Target, an isochorismatase-like domain-containing protein from Kwoniella: MATLPRKPLLMICDVQERFRSAIYGFDQMKNTICKMVEVARIDTADPNVDHRAESQRQVSICIARLRINHADVKVELALGATIPEIANLLDSSRHLGTYPKTRFSMVNEDTKSVLDQGASDTFIVTGIESHVCVLQTTLDLLRLPSEPDVYVLSDAISSCNKPEIAIALRRMELAGAKVTTSESMIFELLGDANDVNFKAAAGLIKQEKTKTADALRTLCVEHV

Starting design, a 63-residue minibinder: SEIEKEIKDLEENLAILQKLLKKVEEKLKNADGDDKEKIQKEITQIRFVIWMLQKIISKLKQQ

The predicted pose of the binder on its target:
């Protein structure tokens, strides 16, 4: 029935420099995304694991950024580059590409081969804005013929206006997305405390404890 | 303040992009075939980034 995620793909949507000061809880969202990028690095660290099992749960990363494709427009004139906190953490073996786009959705002609041909059964959606590019990416992923599991990390998405976030999350959940948190996702990727990566993952979770609590408090609506 | 500096920088970029948009829209009037489709894509991209910059500026001014 339920199986462990196969070839999970972390989708990082439009986390660019010009958004830094305008996005609600940007630093908290960024910290969670960086934690998830570090998770991808754990999956490549142990050469002694059964390669078939390891390759099925290794996290790959796909990044999008908004751009103008015009000779007179440099990236600094538009919305800026993907923030260095993410870009500098990338392991080239796990990074499938950074795809400039004009569509709101990350599901487009430039990403088609990565999304269709990669045999991923699991997508993990993060980034901005929750109610625009994240929402449309999530809806398009849910409509892929492969019928993948689509997770949305509520502590790793945001918008300029805080009230947009909860409405977008509800819409994505009603469409069939699995709204969850980064820590819950990490444990789902592990599946078992006996997993060879458990010690490294638990260490990362402990290391990030304060940042994770801050991100949950900030980005995940307080339900009393 | 750092926020006021960022707003001014963004408004300068916005003005440059708005001028570019008018130039590219003028090119569209004389375009045909594949050139017309390419120019239309450029217009769409510029308009979208202008819209995003306006939204960011508006948010920063609320602070």
């Amino acid at each position: 029935m339920a199986t462990l995620p196969r070839k999970p793909l972390l989708m990082i949507c439009d986390v660019q420099e010009r958004f830094r000061s305008a996005i609600y809880g940007f630093d908290q969202m960024k910290n969670t995304i960086c934690k998830m990028v570090e998770v991808a690095r754990i999956d490549t660290a142990d050469p002694n694991v059964d390669h078939r099992a390891e390759s099925q749960r290794q996290v790959s990363i796909c990044i999008a950024r908004l751009r103008i494709n015009h000779a007179d427009v440099k990236v600094e004139l538009a919305l800026g580059a993907t923030i260095p906190e993410i870009a500098n953490l990338l392991d080239s073996s796990r990074h499938l590409g950074t795809y400039p786009k004009t569509r709101f959705s990350m599901v487009n002609e430039d990403t088609k081969s990565v999304l269709d041909q990669g045999a991923s059964d699991t997508f993990i959606v993060t980034g901005i804005e929750s109610h625009v590019c994240v929402l449309q990416t999530t809806l398009d992923l849910l409509r892929l013929p492969s019928e993948p599991d689509v997770y949305v990390l509520s502590d790793a998405i945001s918008s300029c206006n805080k009230p947009e976030i909860a409405i977008a999350l509800r819409r994505m959940e009603l469409a069939g997305a699995k709204v969850t948190t980064s820590e819950s996702m990490i444990f789902e990727l592990l599946g078992d405390a006996n997993d060879v990566n458990f010690k490294a993952a638990a260490g990362l979770i402990k290391q990030e404890k304060t940042k994770t609590a801050d991100a949950l408090r900030t980005l995940c609506v307080e339900h009393v | 303040s750092e926020i006021e500096k960022e707003i001014k920088d963004l408004e300068e970029n916005l003005a440059i992009l708005q001028k570019l948009l008018k130039k590219v829209e003028e090119k569209l009037k004389n375009a045909d075939g594949d050139d017309k489709e390419k120019i239309q894509k450029e217009i769409t991209q510029i308009r979208f980034v202008i819209w995003m910059l306006q939204k960011i500026i508006s948010k920063l001014k609320q602070q």

The binder's first helix lies along target Arg18, Leu77 and His70. Its second crosses a hydrophobic patch formed by target Phe19, Leu66, Ile68, Leu79 and Phe104, reaching Glu129 and Cys160. All structures and binding outcomes here are computed, not measured. Each step mutates the working design, the best binder so far.

## Step 1: Position 58

Could you say whether p.Ser58Asn is favourable for binding?

Prediction: Neutral, neither favourable nor harmful. Neither serine nor asparagine makes steady contact with the target from this second-helix position, which probably explains the indifference. Ser58 stays.

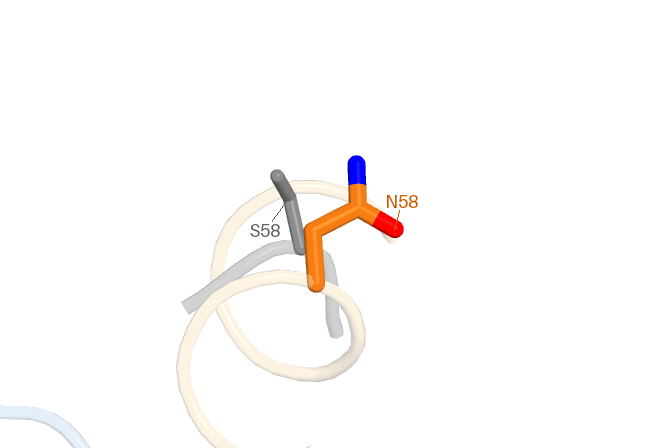
Close-up of p.Ser58Asn, with the old side chain gray and the new one orange; target residues, blue in these views, are too distant to appear. Dashes in these pictures mark polar contacts in a single prediction; the text goes by what most predictions agree on, which may be fewer bonds.

## Step 2: Positions 46 and 56

Is p.Ile46Leu with p.Ile56Met a gain, a loss or neutral?

Prediction: Loss. Binder Ile46 rests on target Ile68, and binder Ile56 on target Arg18, Phe19 and Ala22. The variant cannot be placed reliably, so its contacts are unknown and neither mutation can be singled out. Both isoleucines stay.

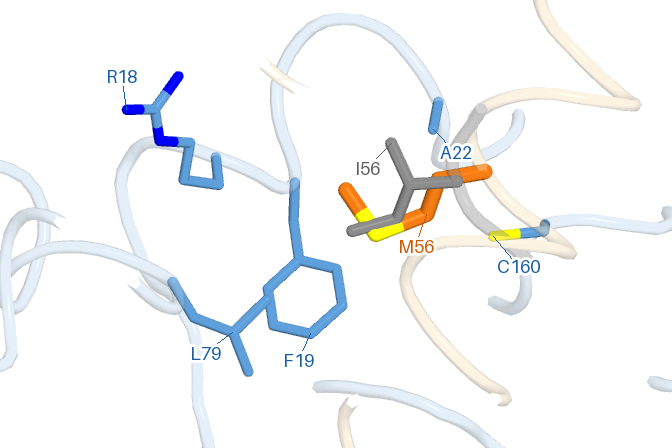
p.Ile56Met with target Arg18, Phe19, Ala22, Leu79 and Cys160.

## Step 3: Position 55

Tell me plainly: does p.Lys55Arg help or harm?

Prediction: Neither, really. Arginine keeps the lysine's salt bridge to target Glu129 but gives up its hydrogen bond to target His131 and its contact with Cys160. The charge pair may be what matters most here. Lys55 stays.

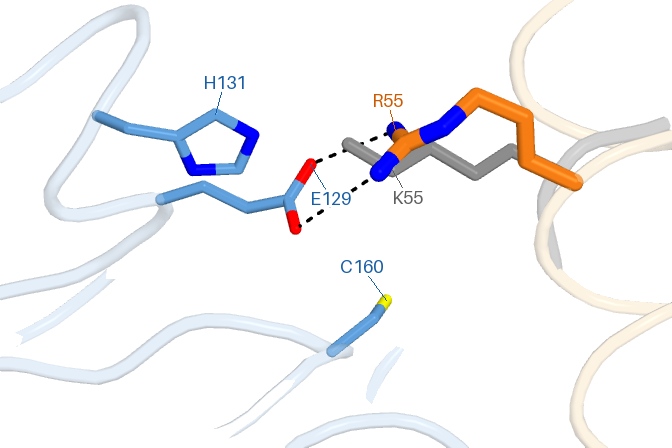
p.Lys55Arg with target Glu129, His131 and Cys160.

## Step 4: Positions 10, 17 and 59

Would p.Leu10Glu, p.Leu17Met and p.Lys59Val together strengthen the grip?

Prediction: No, they weaken it. Binder Leu10 lies against target Arg18, and binder Leu17 against target Ile68 and Leu77. The binder's Lys59 touches target Ala22 and hydrogen-bonds to the Cys160 backbone, which valine's side chain cannot do. No dependable pose emerges to apportion blame, and all three mutations are dropped.

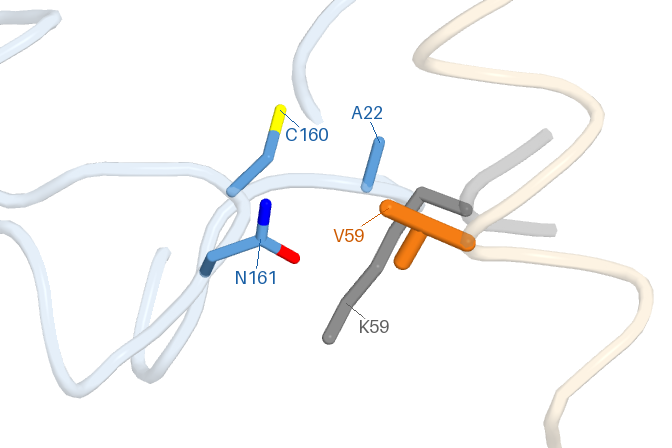
p.Lys59Val with target Ala22, Cys160 and Asn161.

## Step 5: Position 51

What is the binding outcome of p.Trp51Met?

Prediction: A large improvement. The tryptophan has no steady target contact, whereas methionine meets target Phe104. Binder Thr44, Val49 and Met52 also gain contacts, with target Thr102, Leu79 and Leu66 respectively. A slimmer, flexible side chain may let the second helix settle more snugly. Met51 enters the working design.

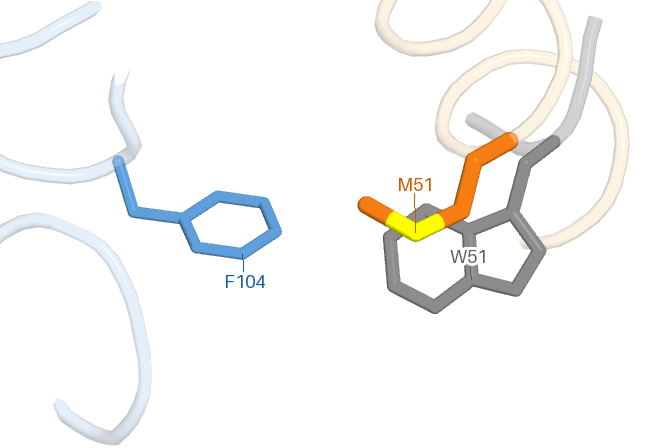
p.Trp51Met with target Phe104.

## Step 6: Position 10

Could you say whether p.Leu10Ala is a favourable change?

Prediction: No, unfavourable. Alanine only grazes target Arg18, where leucine makes solid contact. Binder Glu6 also trades its salt bridge with that arginine for a hydrogen bond to target Ser21. Leucine probably supports the arginine's hydrocarbon stem, positioning its charged tip. Leu10 stays.

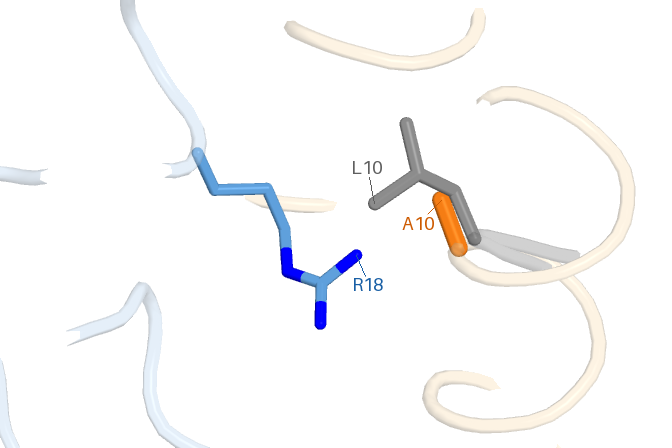
p.Leu10Ala with target Arg18.

## Step 7: Positions 17 and 52

Label p.Leu17Glu with p.Met52Phe as gain, loss or neutral.

Prediction: Loss. Binder Glu17 pairs with target Arg67 and touches Ala78, abandoning the leucine's contacts with Ile68 and Leu77. Binder Asn13 and Ile16 also lose target Leu77. Phenylalanine keeps the methionine's target partners, Phe19, Leu66 and Leu79, and adds Phe104. Putting charge into a hydrophobic contact is a plausible cause, though it is not isolated. Neither mutation is kept.

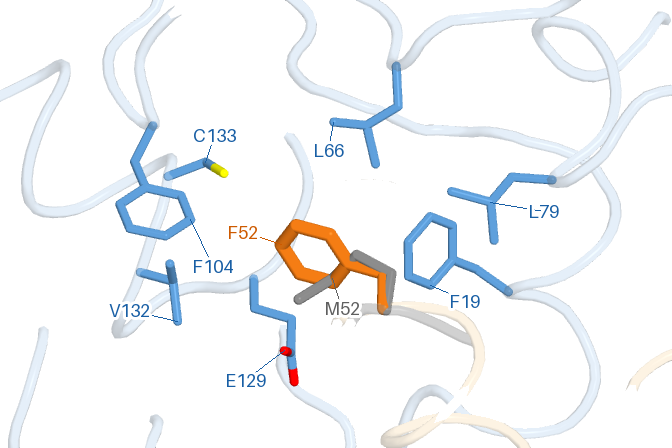
p.Met52Phe with target Phe19, Leu66, Leu79, Phe104, Glu129, Val132 and Cys133.

## Step 8: Positions 20 and 63

Plainly, does p.Leu20Ala with p.Gln63Asn help or harm?

Prediction: It harms, by a wide margin. Binder Ala20 still reaches target His70, but the shortened terminal residue, Asn63, loses glutamine's hydrogen bond to the target Ser21 backbone. Binder Asn13 and Ile16 come away from target Leu77, suggesting that the first helix shifts. Either mutation could be responsible, and both are dropped.

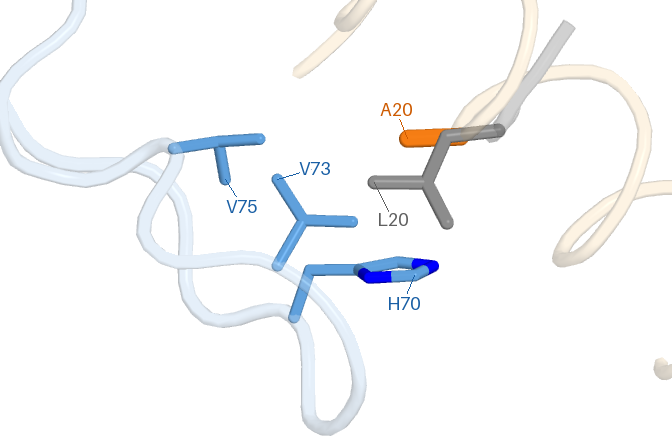
p.Leu20Ala with target His70, Val73 and Val75.

## Step 9: Position 16

Would p.Ile16Tyr strengthen the binder's grip?

Prediction: No, it weakens the grip greatly. Tyrosine retains contact with target Leu77 and adds a hydrogen bond to the Asp72 backbone. However, binder Leu17 moves from target Leu77 to Val73, while binder Thr44 and Met51 lose target Thr102 and Phe104. In this background, the ring may unseat the second helix from a distance. Ile16 stays.

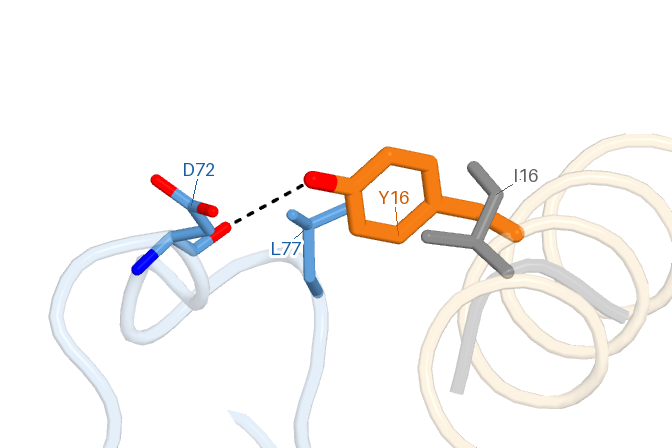
p.Ile16Tyr with target Asp72 and Leu77.

## Step 10: Positions 13, 16 and 58

What is the outcome of combining p.Asn13Asp, p.Ile16Tyr and p.Ser58Asn?

Prediction: A large reduction. Binder Asp13 exchanges asparagine's hydrogen bond to the target Glu76 backbone for a salt bridge with Arg18, which binder Glu6 and Asp9 release. The binder's Tyr16 again bonds to the target Asp72 backbone, and position 58 remains out of contact. Tyrosine alone already fares badly, so the aspartate's share is unclear. None is kept.

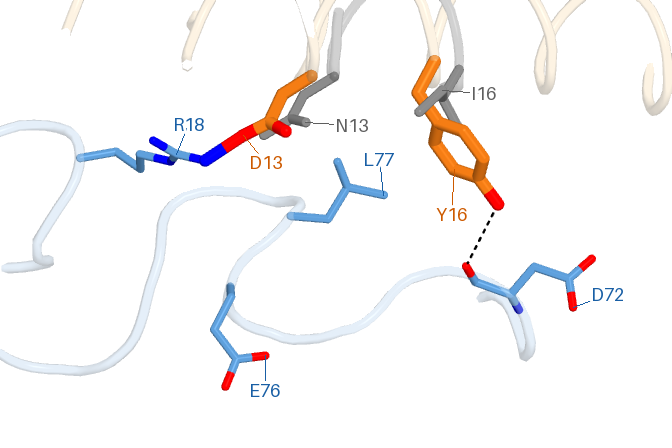
p.Asn13Asp and p.Ile16Tyr with target Arg18, Asp72, Glu76 and Leu77.

## Step 11: Position 13

Could you say whether p.Asn13Asp is favourable by itself?

Prediction: No, strongly unfavourable. Aspartate still touches target Leu77, but the same exchange occurs: it takes target Arg18 from binder Glu6 and Asp9, and the bond to the target Glu76 backbone disappears. Unlike asparagine's amide, a carboxylate cannot donate a hydrogen bond, and it probably competes with the neighbouring acids. Asn13 stays.

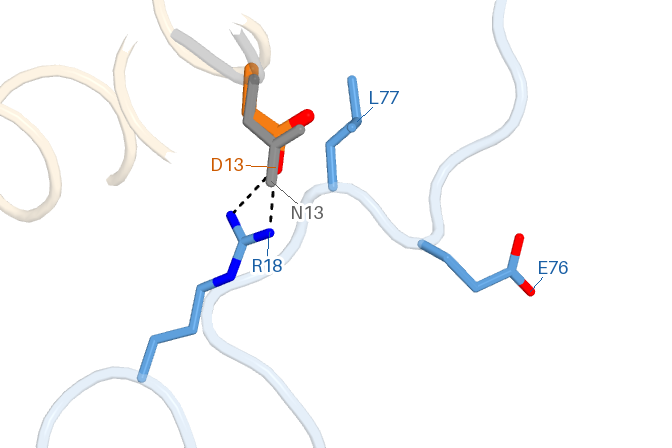
p.Asn13Asp with target Arg18, Glu76 and Leu77.

## Step 12: Positions 9, 17 and 42

Is the set p.Asp9Glu, p.Leu17Arg and p.Glu42Asp a gain, a loss or neutral?

Prediction: A large loss. Binder Asp9 pairs with target Arg18, while binder Glu42 only skims target Asn69 and His70. Replacing the binder's Leu17 brings charge to a position beside hydrophobic target Ile68 and Leu77, as in step 7. That is a reasonable suspect, but no trustworthy pose is available to check it. All three are discarded.

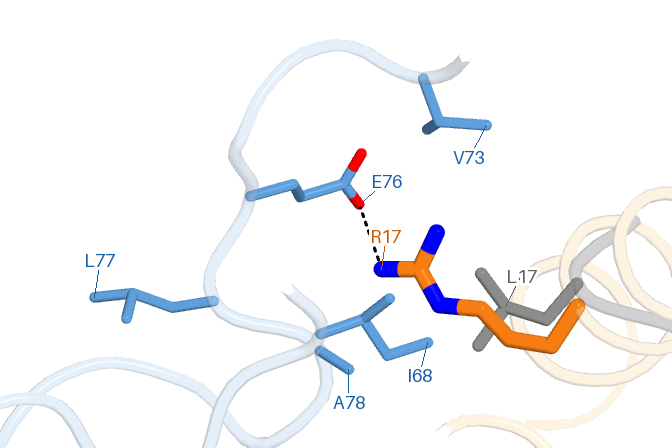
p.Leu17Arg with target Ile68, Val73, Glu76, Leu77 and Ala78.

## Step 13: Positions 9 and 49

Tell me plainly whether p.Asp9Glu with p.Val49Ile helps or harms.

Prediction: It harms considerably. Both positions keep their target partners: Arg18 for the acid, and Ile68, Ala78 and Leu79 for the hydrophobic residue. Yet binder Thr44, Met51 and Met52 lose contacts gained in step 5. Isoleucine's extra carbon may prop the second helix away, although the longer acid could also contribute. Neither is kept.

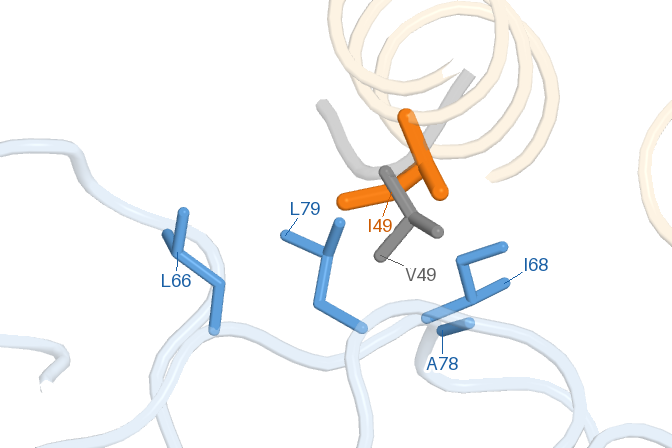
p.Val49Ile with target Leu66, Ile68, Ala78 and Leu79.

## Step 14: Position 56

Would p.Ile56Phe tighten the hold on the target?

Prediction: No, it loosens it. The ring keeps target Arg18, Phe19 and Ala22 and adds Leu79 and Cys160. Further along the helix, though, binder Thr44, Phe48 and Met51 lose target Thr102, Leu66 and Phe104 respectively. The added bulk seems to act as a wedge. Ile56 stays.

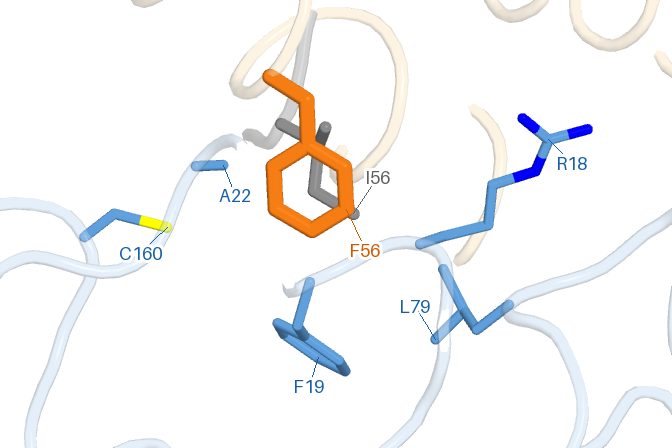
p.Ile56Phe with target Arg18, Phe19, Ala22, Leu79 and Cys160.

## Step 15: Positions 16, 45 and 48

What is the binding outcome of p.Ile16Tyr, p.Gln45Glu and p.Phe48Ile together?

Prediction: An improvement. Binder Glu45 preserves glutamine's contacts with target Ile68, Thr102 and the Asn69 backbone. Binder Ile48 keeps target Leu66 and exchanges Lys101 and Phe104 for Thr102, while binder Lys41 gains target Thr102 and a salt bridge to Asp110.

The binder's Tyr16 bonds to the target Asp72 backbone as in step 9, but now the second helix keeps its step 5 contacts. One or both accompanying mutations may make the tyrosine easier to accommodate. All three enter the working design.

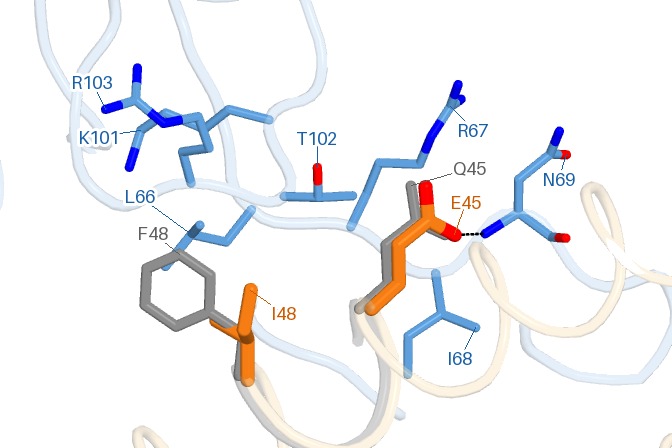
p.Gln45Glu and p.Phe48Ile with target Leu66, Arg67, Ile68, Asn69, Lys101, Thr102 and Arg103.

## Step 16: Position 56

Could you say whether p.Ile56Trp is favourable for binding?

Prediction: No, strongly unfavourable. Isoleucine fits against target Arg18, Phe19 and Ala22, whereas the tryptophan variant yields no reliable pose. Together with the methionine and phenylalanine variants, this suggests limited room here. Ile56 stays.

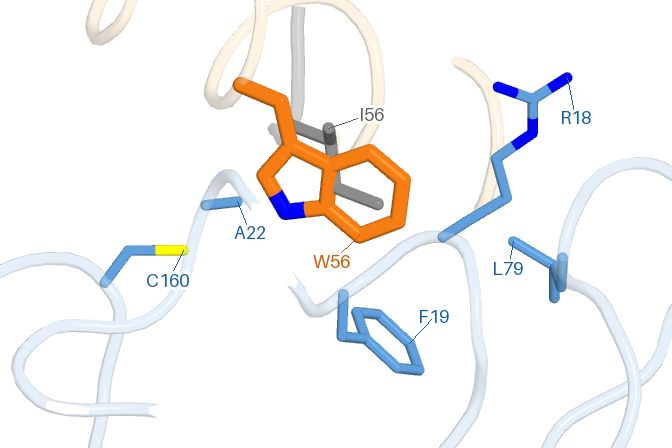
p.Ile56Trp with target Arg18, Phe19, Ala22, Leu79 and Cys160.

## Step 17: Positions 45, 48 and 51

Label p.Glu45Gln, p.Ile48Met and p.Met51Phe together as gain, loss or neutral.

Prediction: Neutral. Binder Gln45 trades target Thr102 for Arg67, and binder Met48 extends its reach to target Lys101, Arg103 and Phe104. The binder's Phe51, however, only brushes the target Phe104 that methionine contacts. Gains and losses may cancel. The working design is unchanged.

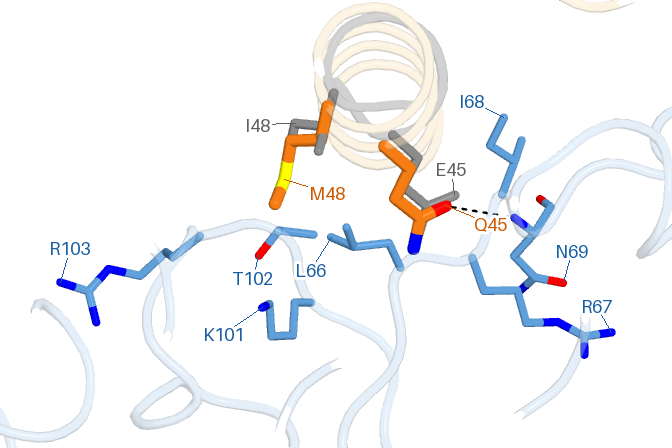
p.Glu45Gln and p.Ile48Met with target Leu66, Arg67, Ile68, Asn69, Lys101, Thr102 and Arg103.

## Step 18: Positions 46 and 52

In plain terms, does p.Ile46Phe with p.Met52Phe help or harm?

Prediction: It helps. Binder Phe46 reaches beyond target Ile68 to His70 and Val73. Binder Phe52 keeps target Phe19, Leu66 and Leu79 and adds Phe104, Glu129 and Cys133. The binder's Glu45 gains a salt bridge with target Arg67, though binder Ile48 loses target Leu66. The rings plausibly fill spare space, but their separate contributions are unknown. Both are kept.

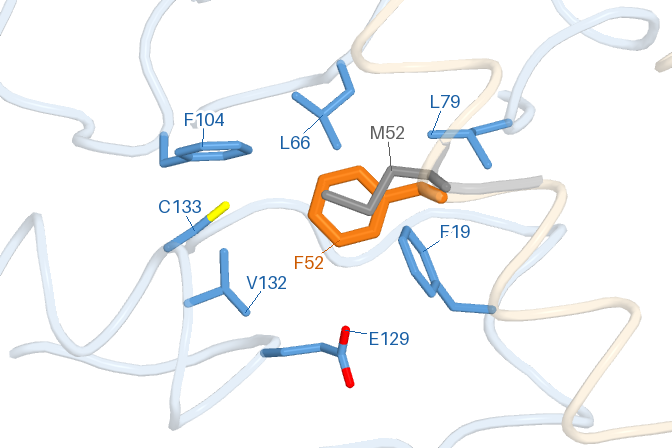
p.Met52Phe with target Phe19, Leu66, Leu79, Phe104, Glu129, Val132 and Cys133.

## What the predictions favor

The best design overall: SEIEKEIKDLEENLAYLQKLLKKVEEKLKNADGDDKEKIQKEITEFRIVIMFLQKIISKLKQQ

It carries p.Ile16Tyr, p.Gln45Glu, p.Ile46Phe, p.Phe48Ile, p.Trp51Met and p.Met52Phe. Its interface is modelled confidently, and its predicted binding is far better than that of the start.

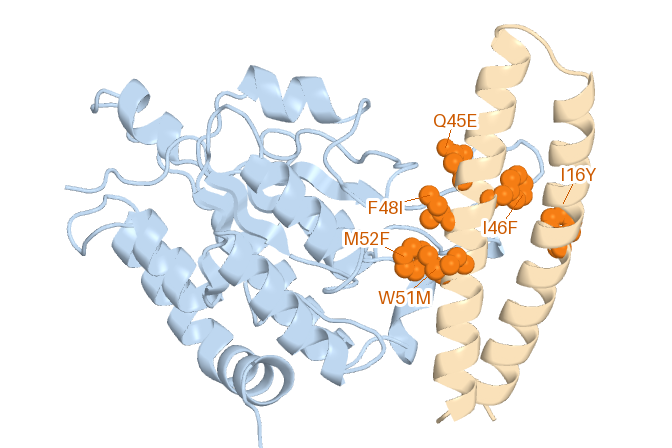
The final complex, target pale blue and binder pale orange, with side chains that differ from the start as orange spheres.

On the first helix, the predictions favor binder Glu6, Asp9 and Leu10 around target Arg18, and a neutral hydrogen-bond donor, Asn13, at the target Glu76 backbone. Leucine is the best-supported choice at binder positions 17 and 20. Tyrosine at 16 succeeds only alongside the mutations at 45 and 48.

On the second helix, they favor hydrophobic side chains sized to the target patch: phenylalanines at 46 and 52, tested as a pair, compact Val49 and Ile56, and flexible Met51. At the edges, binder Glu45 and Lys55 pair with target Arg67 and Glu129, and binder Lys59 bonds to the target Cys160 backbone.

The changes to avoid are alanine at binder position 10, aspartate at 13, tryptophan at 51, aromatic bulk at 56 and, less certainly, charge at 17. A new local contact is a poor bargain in these models when it pulls the second helix off target Thr102 and Phe104.